# A minibinder against a Bacillota SIS domain protein, mutation by mutation

The target is an SIS domain-containing protein from Bacillota, and the sequence used here may be a single domain of it. Its binding site is largely helical. A stretch near the N-terminus, including a short loop, joins a stretch near the C-terminus to present hydrophobic side chains interspersed with polar and charged ones.

Target sequence: MLRLKEVYERTIEDTLGLADPETLVSAVEKMSKANIIDIYTSSANLYFAENFQFQMQEINQLVTVPKDDYIKSLTATNSDSSHLAFVVSFGGRGSSMEAFCKILKKNQVPIILLTSTQGNPLTAYADDIIYMASSENHYNKMSSFSTRMTLLYLLDSLYSLYFQLNYDQNLAFKLEAYERMTKTKKE

The starting binder, 63 residues long: SFEEENRQYSVFIIKLFAEGFAKKVFEKGEQGYDLEEYKKKYLSYAEKYMAKEAVDYFKELIK

Predicted structure:
């Protein structure tokens, strides 16, 4: 029986093995061109999307994480080609996500799909597809430990590559914002 | 200093990518692709998206 630590270590290693550099570069280039990044996901994945939103905010990149289906629909309807959509869908189950993808395609919004399976029907809408590791183990019956770890690692990876693309600018922004927040009472 | 700590953290994360990209280079070679072509291609990606220390590490890994 694998220990939970070993499940995490294997998941990270497998995720490194799935991501092609060409796909990561293509995704980060779309991120660099976007005015707004909108993340479409559900359930526990919303918390990891919000963590990514926070990290990107620290370097002055707007990310939204619409929470319910009405707000997701409104977000997709009001988006255009200056937006970038991340769609996080492991199995492609759930009809509402396809509806959002159709709206996004109509509005010419680039779509990056993060999924665990090639059989996901949402792949038909994606401009880039990044596969996340999926491994069967006894912990997957308790919770989605491996898929959540994979999502966190992949989002951190995209953030890190994005940060490096404009490293001096991003670092300066982050440090200056931190200084402003900690020194506001001196005046 | 916060600036120094943040720089060191970024270099650490980027070194993990150097290992991943190098693994992909050798996988391409094992699949019958031109290994030297992929070394050059992924080096150009590394030079654009990784810190200098990570690029140097990547170069060592693909020797």
């Amino acid at each position: 029986m694998l220990r939970l630590k070993e499940v995490y270590e294997r998941t990270i290693e497998d995720t490194l093995g799935l991501a092609d550099p060409e796909t990561l570069v293509s995704a980060v280039e779309k991120m660099s061109k976007a005015n707004i990044i909108d993340i479409y996901t559900s359930s526990a994945n919303l918390y990891f999307a919000e963590n990514f939103q926070f990290q990107m905010q620290e370097i002055n990149q707007l990310v939204t994480v619409p929470k319910d289906d009405y707000i997701k629909s409104l977000t997709a309807t009001n988006s255009d080609s200056s937006h970038l959509a991340f769609v996080v869908s492991f199995g492609g189950r759930g009809s509402s996500m396809e509806a959002f993808c159709k709206i996004l395609k109509k509005n010419q919004v680039p779509i990056i799909l993060l999924t665990s399976t090639q059989g996901n029907p949402l792949t038909a809408y994606a401009d880039d597809i990044i596969y996340m590791a999926s491994s069967e183990n006894h912990y997957n019956k308790m919770s989605s430990f491996s898929t959540r770890m994979t999502l966190l690692y992949l989002l951190d990876s995209l953030y890190s590559l994005y940060f490096q693309l404009n490293y001096d600018q991003n670092l300066a922004f982050k440090l200056e914002a931190y200084e402003r927040m900690t020194k506001t009472k001196k005046e | 200093s916060f600036e120094e700590e943040n720089r060191q953290y970024s270099v650490f994360i980027i070194k993990l990518f150097a290992e991943g990209f190098a693994k992909k280079v050798f996988e391409k070679g094992e699949q019958g692709y031109d290994l030297e072509e992929y070394k050059k291609k992924y080096l150009s990606y590394a030079e654009k998206y990784m810190a200098k220390e990570a690029v140097d590490y990547f170069k060592e890994l693909i020797k």

The binder's first helix runs from target L171 and L175, past S157 and L161, to the loop containing G17 and D20. Its second helix lies against target P21, E22, V25 and E29. Every structure and outcome here is computed rather than measured. Each candidate is made from the best design so far, called the incumbent, and compared with it.

## The middle of the interface, around target L161

If the binder is given M50A, it is predicted to bind the target about as well as before. Binder M50, in the loop after the second helix, only grazes target Q164, and alanine makes no lasting contact. The pose shifts: binder F2 and N6 gain contacts, including a hydrogen bond from N6 to target Q164, while binder F17 and F21 lose their packing. These changes may offset one another. The starting design remains the incumbent.

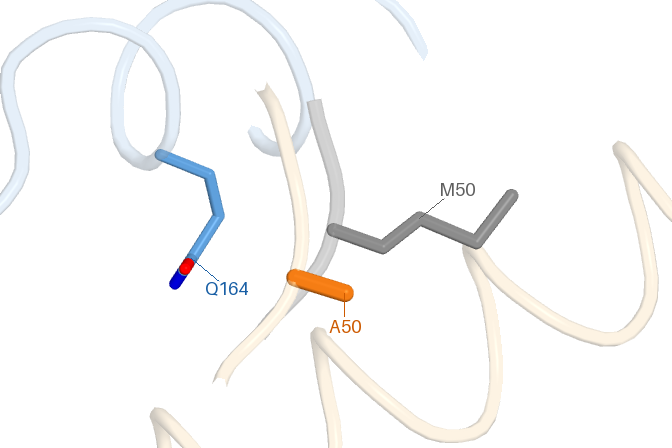
M50A beside target Q164, with the old side chain in gray, the new one in orange and the target in blue. Throughout, dashed lines are the polar contacts of just the one model drawn; the text goes by what most predictions agree on, which may be fewer bonds.

With F17V, in the first helix, predicted affinity improves greatly over the incumbent. Valine packs against target S157 and L161, just as phenylalanine does. The new contacts appear elsewhere along the helix, where binder F2 meets target K174, binder I14 meets target L161, and binder K23 meets target G17. A plausible inference is that the bulky ring props the helix away from the surface, and a smaller hydrophobic group lets it settle. F17V is carried forward.

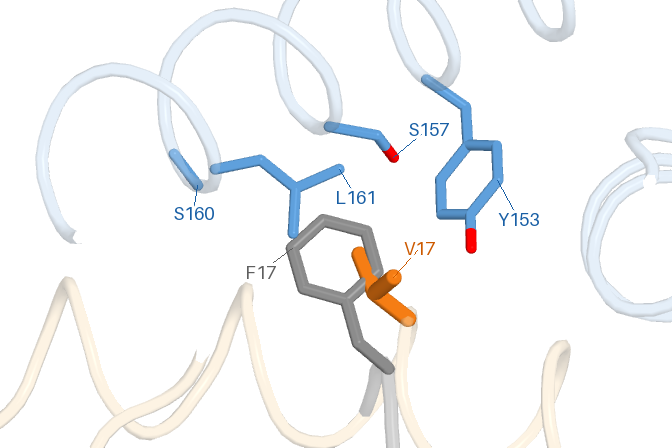
F17V with target Y153, S157, S160 and L161.

## Along the first helix

Provided F21W is the only further change, the binder's hold is expected to stay about the same. Binder F21 rests against target P21, and tryptophan extends that contact to target L24, V25 and L161. Meanwhile, binder K24 stops packing against target G17. There is apparently room for a larger aromatic ring, but covering more surface brings no net advantage, so the incumbent stands.

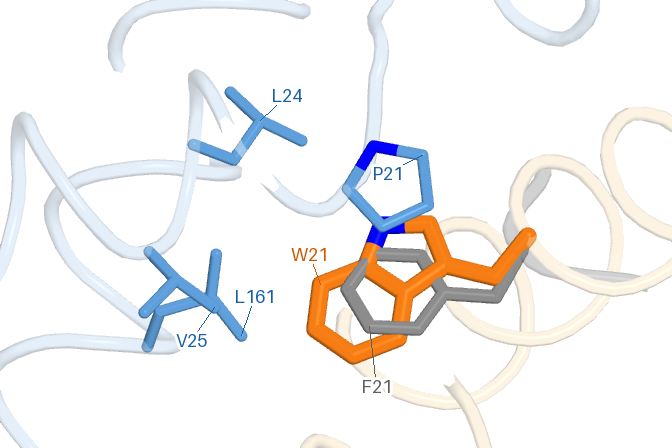
F21W with target P21, L24, V25 and L161.

Modelled engagement of the target persists essentially unchanged in the E27Q candidate. Binder E27 only brushes target G17, whereas glutamine, whose amide can donate a hydrogen bond, bonds to that residue's backbone. Binder K23 also gains a salt bridge to target E13 and packing against target L16. Polar contacts must compete with water, which may be why they add so little here. The mutation is not kept.

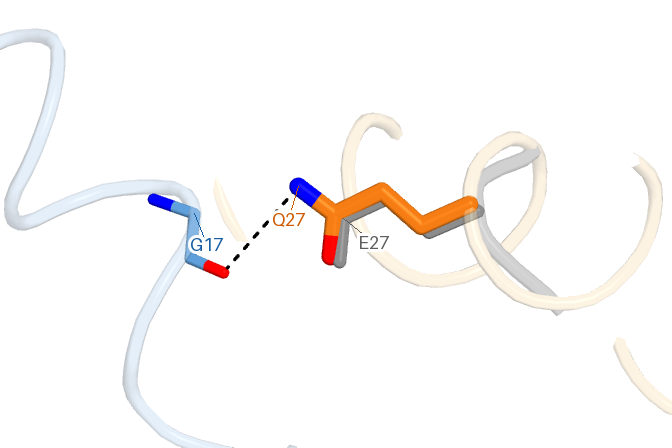
E27Q next to target G17.

The F21Y candidate underperforms the incumbent by a wide margin in predicted binding. Phenylalanine sits against target P21, but with tyrosine the binder cannot be placed reliably, so there are no new contacts to read. Since the larger tryptophan is tolerated, bulk alone is an unlikely cause. The hydroxyl at the ring's tip may instead point into a nonpolar space where it finds no partner.

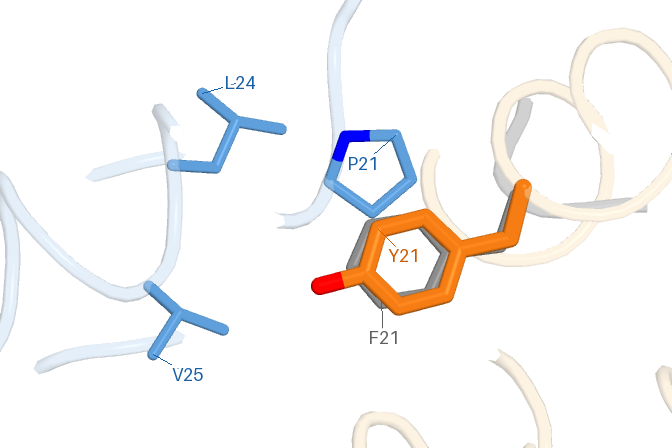
F21Y with target P21, L24 and V25.

For E3I together with L16F, computed affinity shows no real departure from the incumbent. At binder position 3, a glancing contact with target L171 gives way to isoleucine packing against target L175. At binder position 16, leucine's packing against target Y153 is replaced by a ring that only skims target L16 and Y153. Binder K23 also comes to rest against target L16. The mutations could each be neutral or could cancel out, and neither is carried forward.

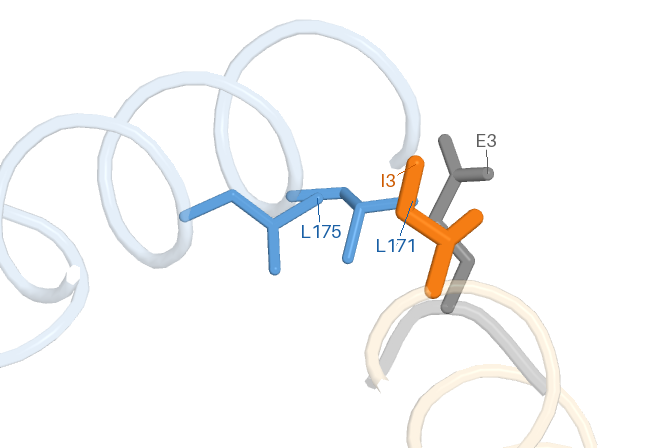
E3I with target L171 and L175.

If the binder is given K23H, it is expected to bind the target worse. Both lysine and histidine pack against target G17, so the contacts do not explain the decline. Histidine is shorter and usually uncharged, and losing a positive charge near acidic target residues such as E13 is one possible cost. Lysine stays.

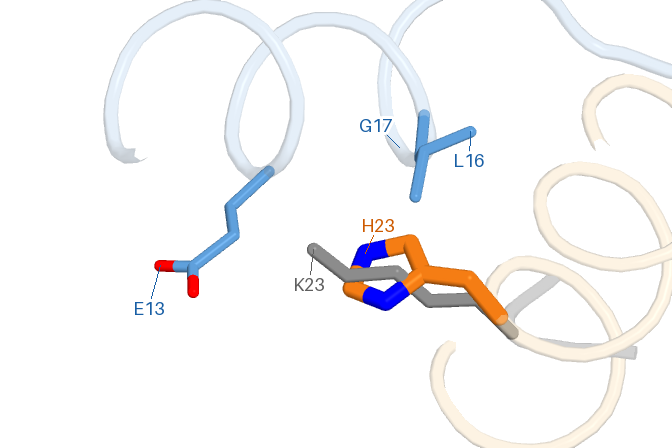
K23H with target E13, L16 and G17.

## Both helices around target P21

Under Y45H, predicted affinity falls far below the incumbent's. Binder Y45, on the second helix, lies across target P21, E22 and V25, and histidine keeps only V25. The effect reaches the first helix too, where binder K24 loses its packing against target G17 and its salt bridge with target D20. The smaller, more polar ring seems unable to cover this patch, and the candidate is set aside.

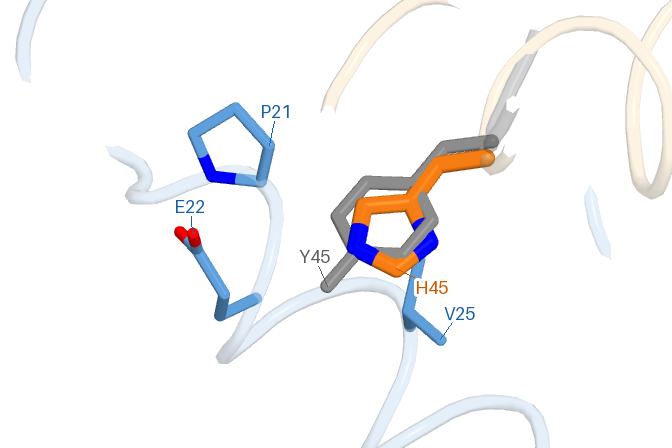
Y45H with target P21, E22 and V25.

With Y45D present, the binder's hold is expected to loosen sharply. Aspartate likewise reaches only target V25. Binder K41 loses its salt bridge to target E22, and the backbone of binder A51 loses a hydrogen bond to target Q164. Besides removing a broad packing surface, the mutation puts a negative charge near target E22, which probably adds repulsion. The incumbent is unchanged.

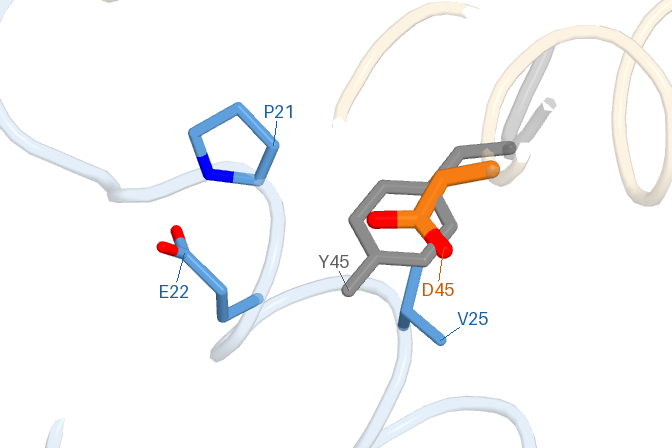
Y45D beside target P21, E22 and V25.

Modelled engagement wanes in the Y45L candidate, though less than with histidine or aspartate. Leucine still touches target P21, E22 and V25, which may account for the milder penalty. Touching the same residues does not guarantee an equally good fit, however, and a branched side chain may match this surface less closely than a flat ring. Tyrosine is retained.

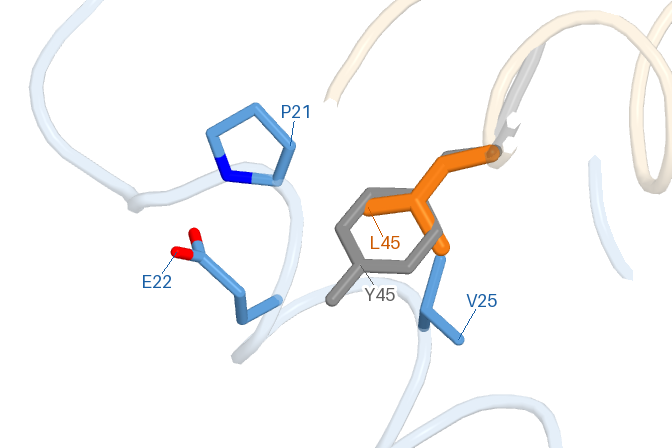
Y45L shown with target P21, E22 and V25.

The F21I candidate ranks far behind the incumbent in predicted binding and is dropped. No trustworthy pose emerges, so what becomes of the contact with target P21 is unknown. Isoleucine is hydrophobic, but it is shorter than phenylalanine and branches close to the backbone. Taken with the tryptophan and tyrosine results, this suggests that binder position 21 needs a broad aromatic surface without a hydroxyl at its tip.

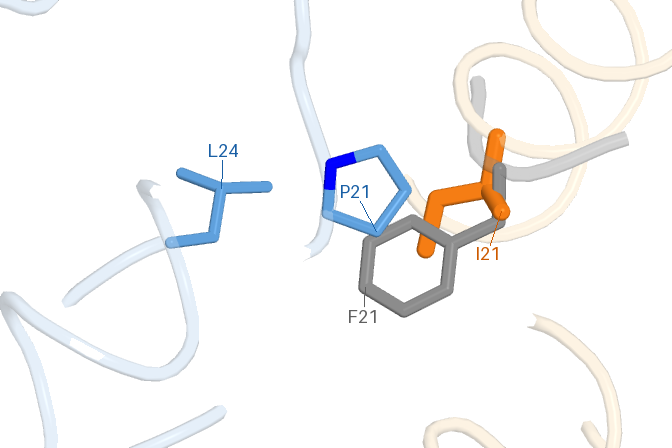
F21I with target P21 and L24.

For G20F, computed affinity declines from the incumbent. Binder G20, in the first helix, scarcely meets target L16, while phenylalanine packs against target L16, A19, D20, P21 and L24. Its neighbours pay a price. Binder K23 and K24 both lose their packing against target G17, and K24 gives up its salt bridge with target D20 while gaining a hydrogen bond to the backbone of target A19. The ring appears to disturb a close approach to the loop that glycine permits, and it is not kept.

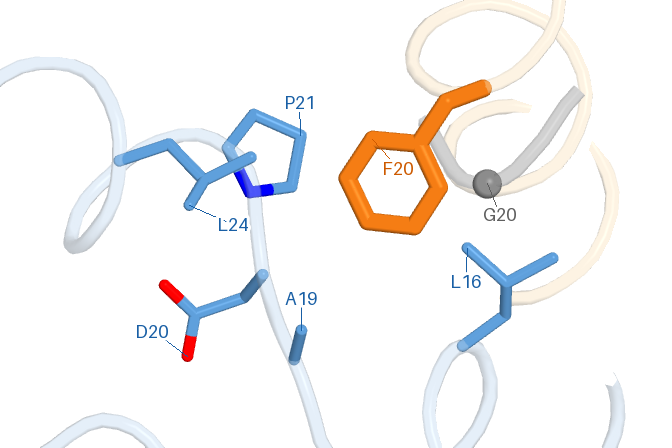
G20F with target L16, A19, D20, P21 and L24.

If the binder is given Y45W, it is predicted to bind less well. Tryptophan covers target P21, E22 and V25 as tyrosine does, but binder K41 stops packing against target E22, and binder I14 and A51 lose their contacts with target Q164. The larger ring may nudge the rest of the binder out of place. Tyrosine stays, having outranked both smaller and larger replacements.

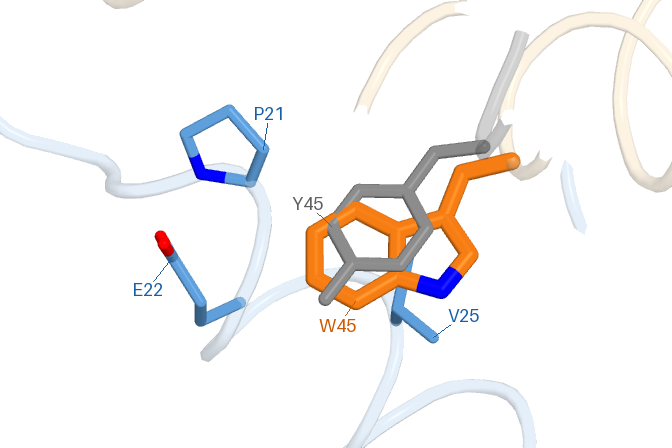
Y45W alongside target P21, E22 and V25.

## The target's C-terminal helical face

With S10L, predicted affinity improves over the incumbent. Binder S10, in the first helix, makes only marginal contact with target Q164 and Y167. Leucine packs against target S160, F163 and Y167, and burying a hydrophobic side chain against those aromatic rings is the likely benefit. The gain comes even though binder E19 moves near the like-charged target E13, binder I14 leaves target L161, and binder A51 loses its backbone hydrogen bond to target Q164. S10L joins F17V in the incumbent.

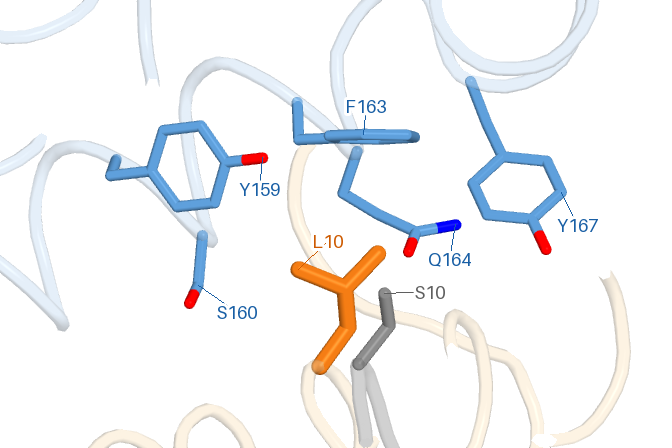
S10L with target Y159, S160, F163, Q164 and Y167.

Provided N6F and M50F are both present, the binder's hold is expected to tighten. Binder N6 packs against target F163 and L171 and hydrogen-bonds to K174, whereas F6 lies against target Y159, F163 and K174. In the binder's loop, M50 only grazes target L161 and Q164, while F50 packs against L161. Binder I14 regains target L161, binder V17 loses target S157 and L161, and binder Y9 loses a hydrogen bond to target Q55. This comparison alone cannot divide the credit between the mutations. Both are carried forward.

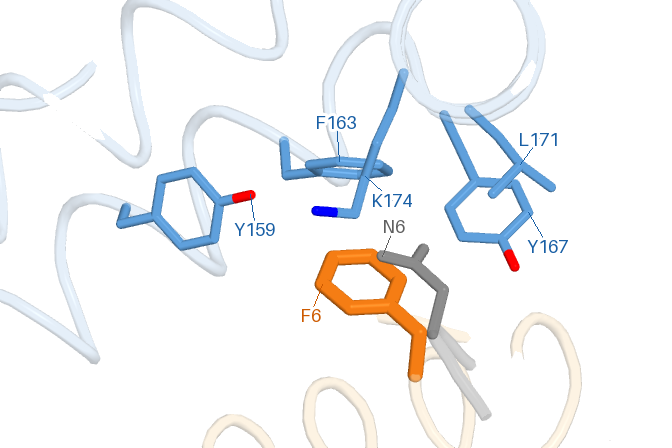
N6F with target Y159, F163, Y167, L171 and K174.

Modelled engagement persists at about the same level after the reversion F6N. Asparagine gives up the ring's contact with target Y159 but recovers packing against target L171 and the hydrogen bond to target K174. Binder Y9 now packs against target Y159 and bonds to target Q55 again, perhaps compensating. Because this candidate keeps M50F without N6F, it points to M50F as the main source of the preceding gain. The incumbent keeps F6.

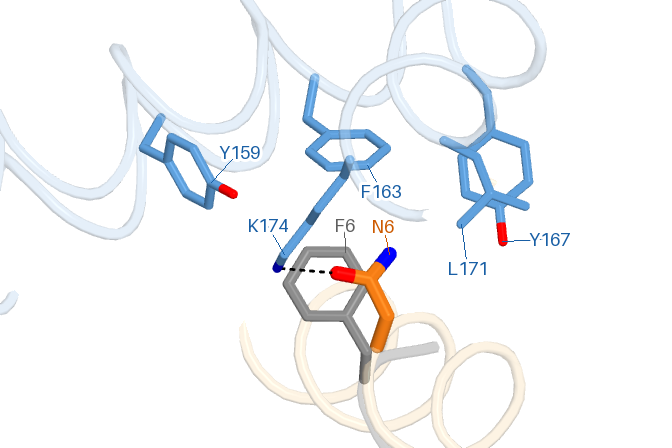
F6N with target Y159, F163, Y167, L171 and K174.

The candidate combining F6N and I14Q roughly matches the incumbent in predicted binding. In place of the ring's broader packing, binder N6 touches target F163 and hydrogen-bonds to target K174. Binder I14 packs against target S160, L161 and Q164, while glutamine hydrogen-bonds to S160 and Q164 instead. Binder Y9 again picks up target Q55 and Y159, and the backbone of binder L10 bonds to target S160. A polar side chain seems acceptable at position 14 because polar partners are within reach. The incumbent stands.

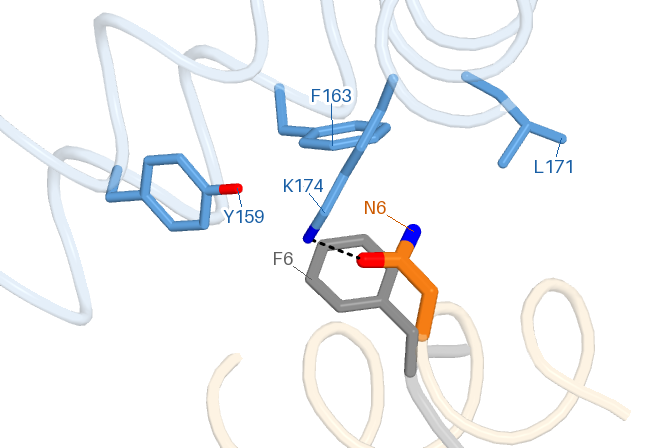
F6N beside target Y159, F163, L171 and K174.

## The interface as a whole

The best design carries N6F, S10L, F17V and M50F. It ranks far above the start in predicted binding, and its interface is modelled with confidence.

Final sequence: SFEEEFRQYLVFIIKLVAEGFAKKVFEKGEQGYDLEEYKKKYLSYAEKYFAKEAVDYFKELIK

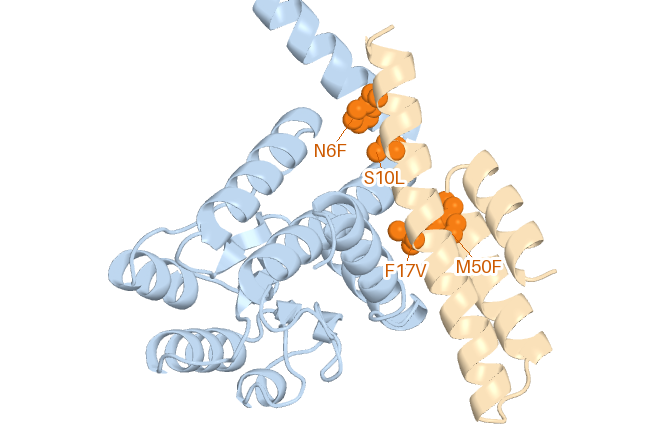
The whole final complex, with the target in pale blue, the binder in pale orange and the side chains that differ from the start as orange spheres.

On the target's C-terminal face, the predictions favor hydrophobic side chains sized to the available space: leucine at binder position 10 against target F163 and Y167, and phenylalanine at position 50 against target L161. They strongly prefer valine to phenylalanine at position 17, probably for the bulk it removes, since valine makes no lasting contact with the target in the final complex. Binder positions 3, 6, 14, 16 and 27 appear more tolerant, although several were changed only in pairs.

Around target P21, the predictions are stricter. They favor phenylalanine or tryptophan at binder position 21, tyrosine at 45, glycine at 20 and lysine at 23. The best design also keeps binder Y42 and Y49 against this region, with salt bridges from binder K24, K41 and K48 to target D20, E22 and E29, although these binder positions were not varied. The changes most worth avoiding are tyrosine or isoleucine at binder position 21 and histidine or aspartate at 45. Added bulk at 20 or 45 is also disfavored, apparently because it unsettles contacts that other residues already make.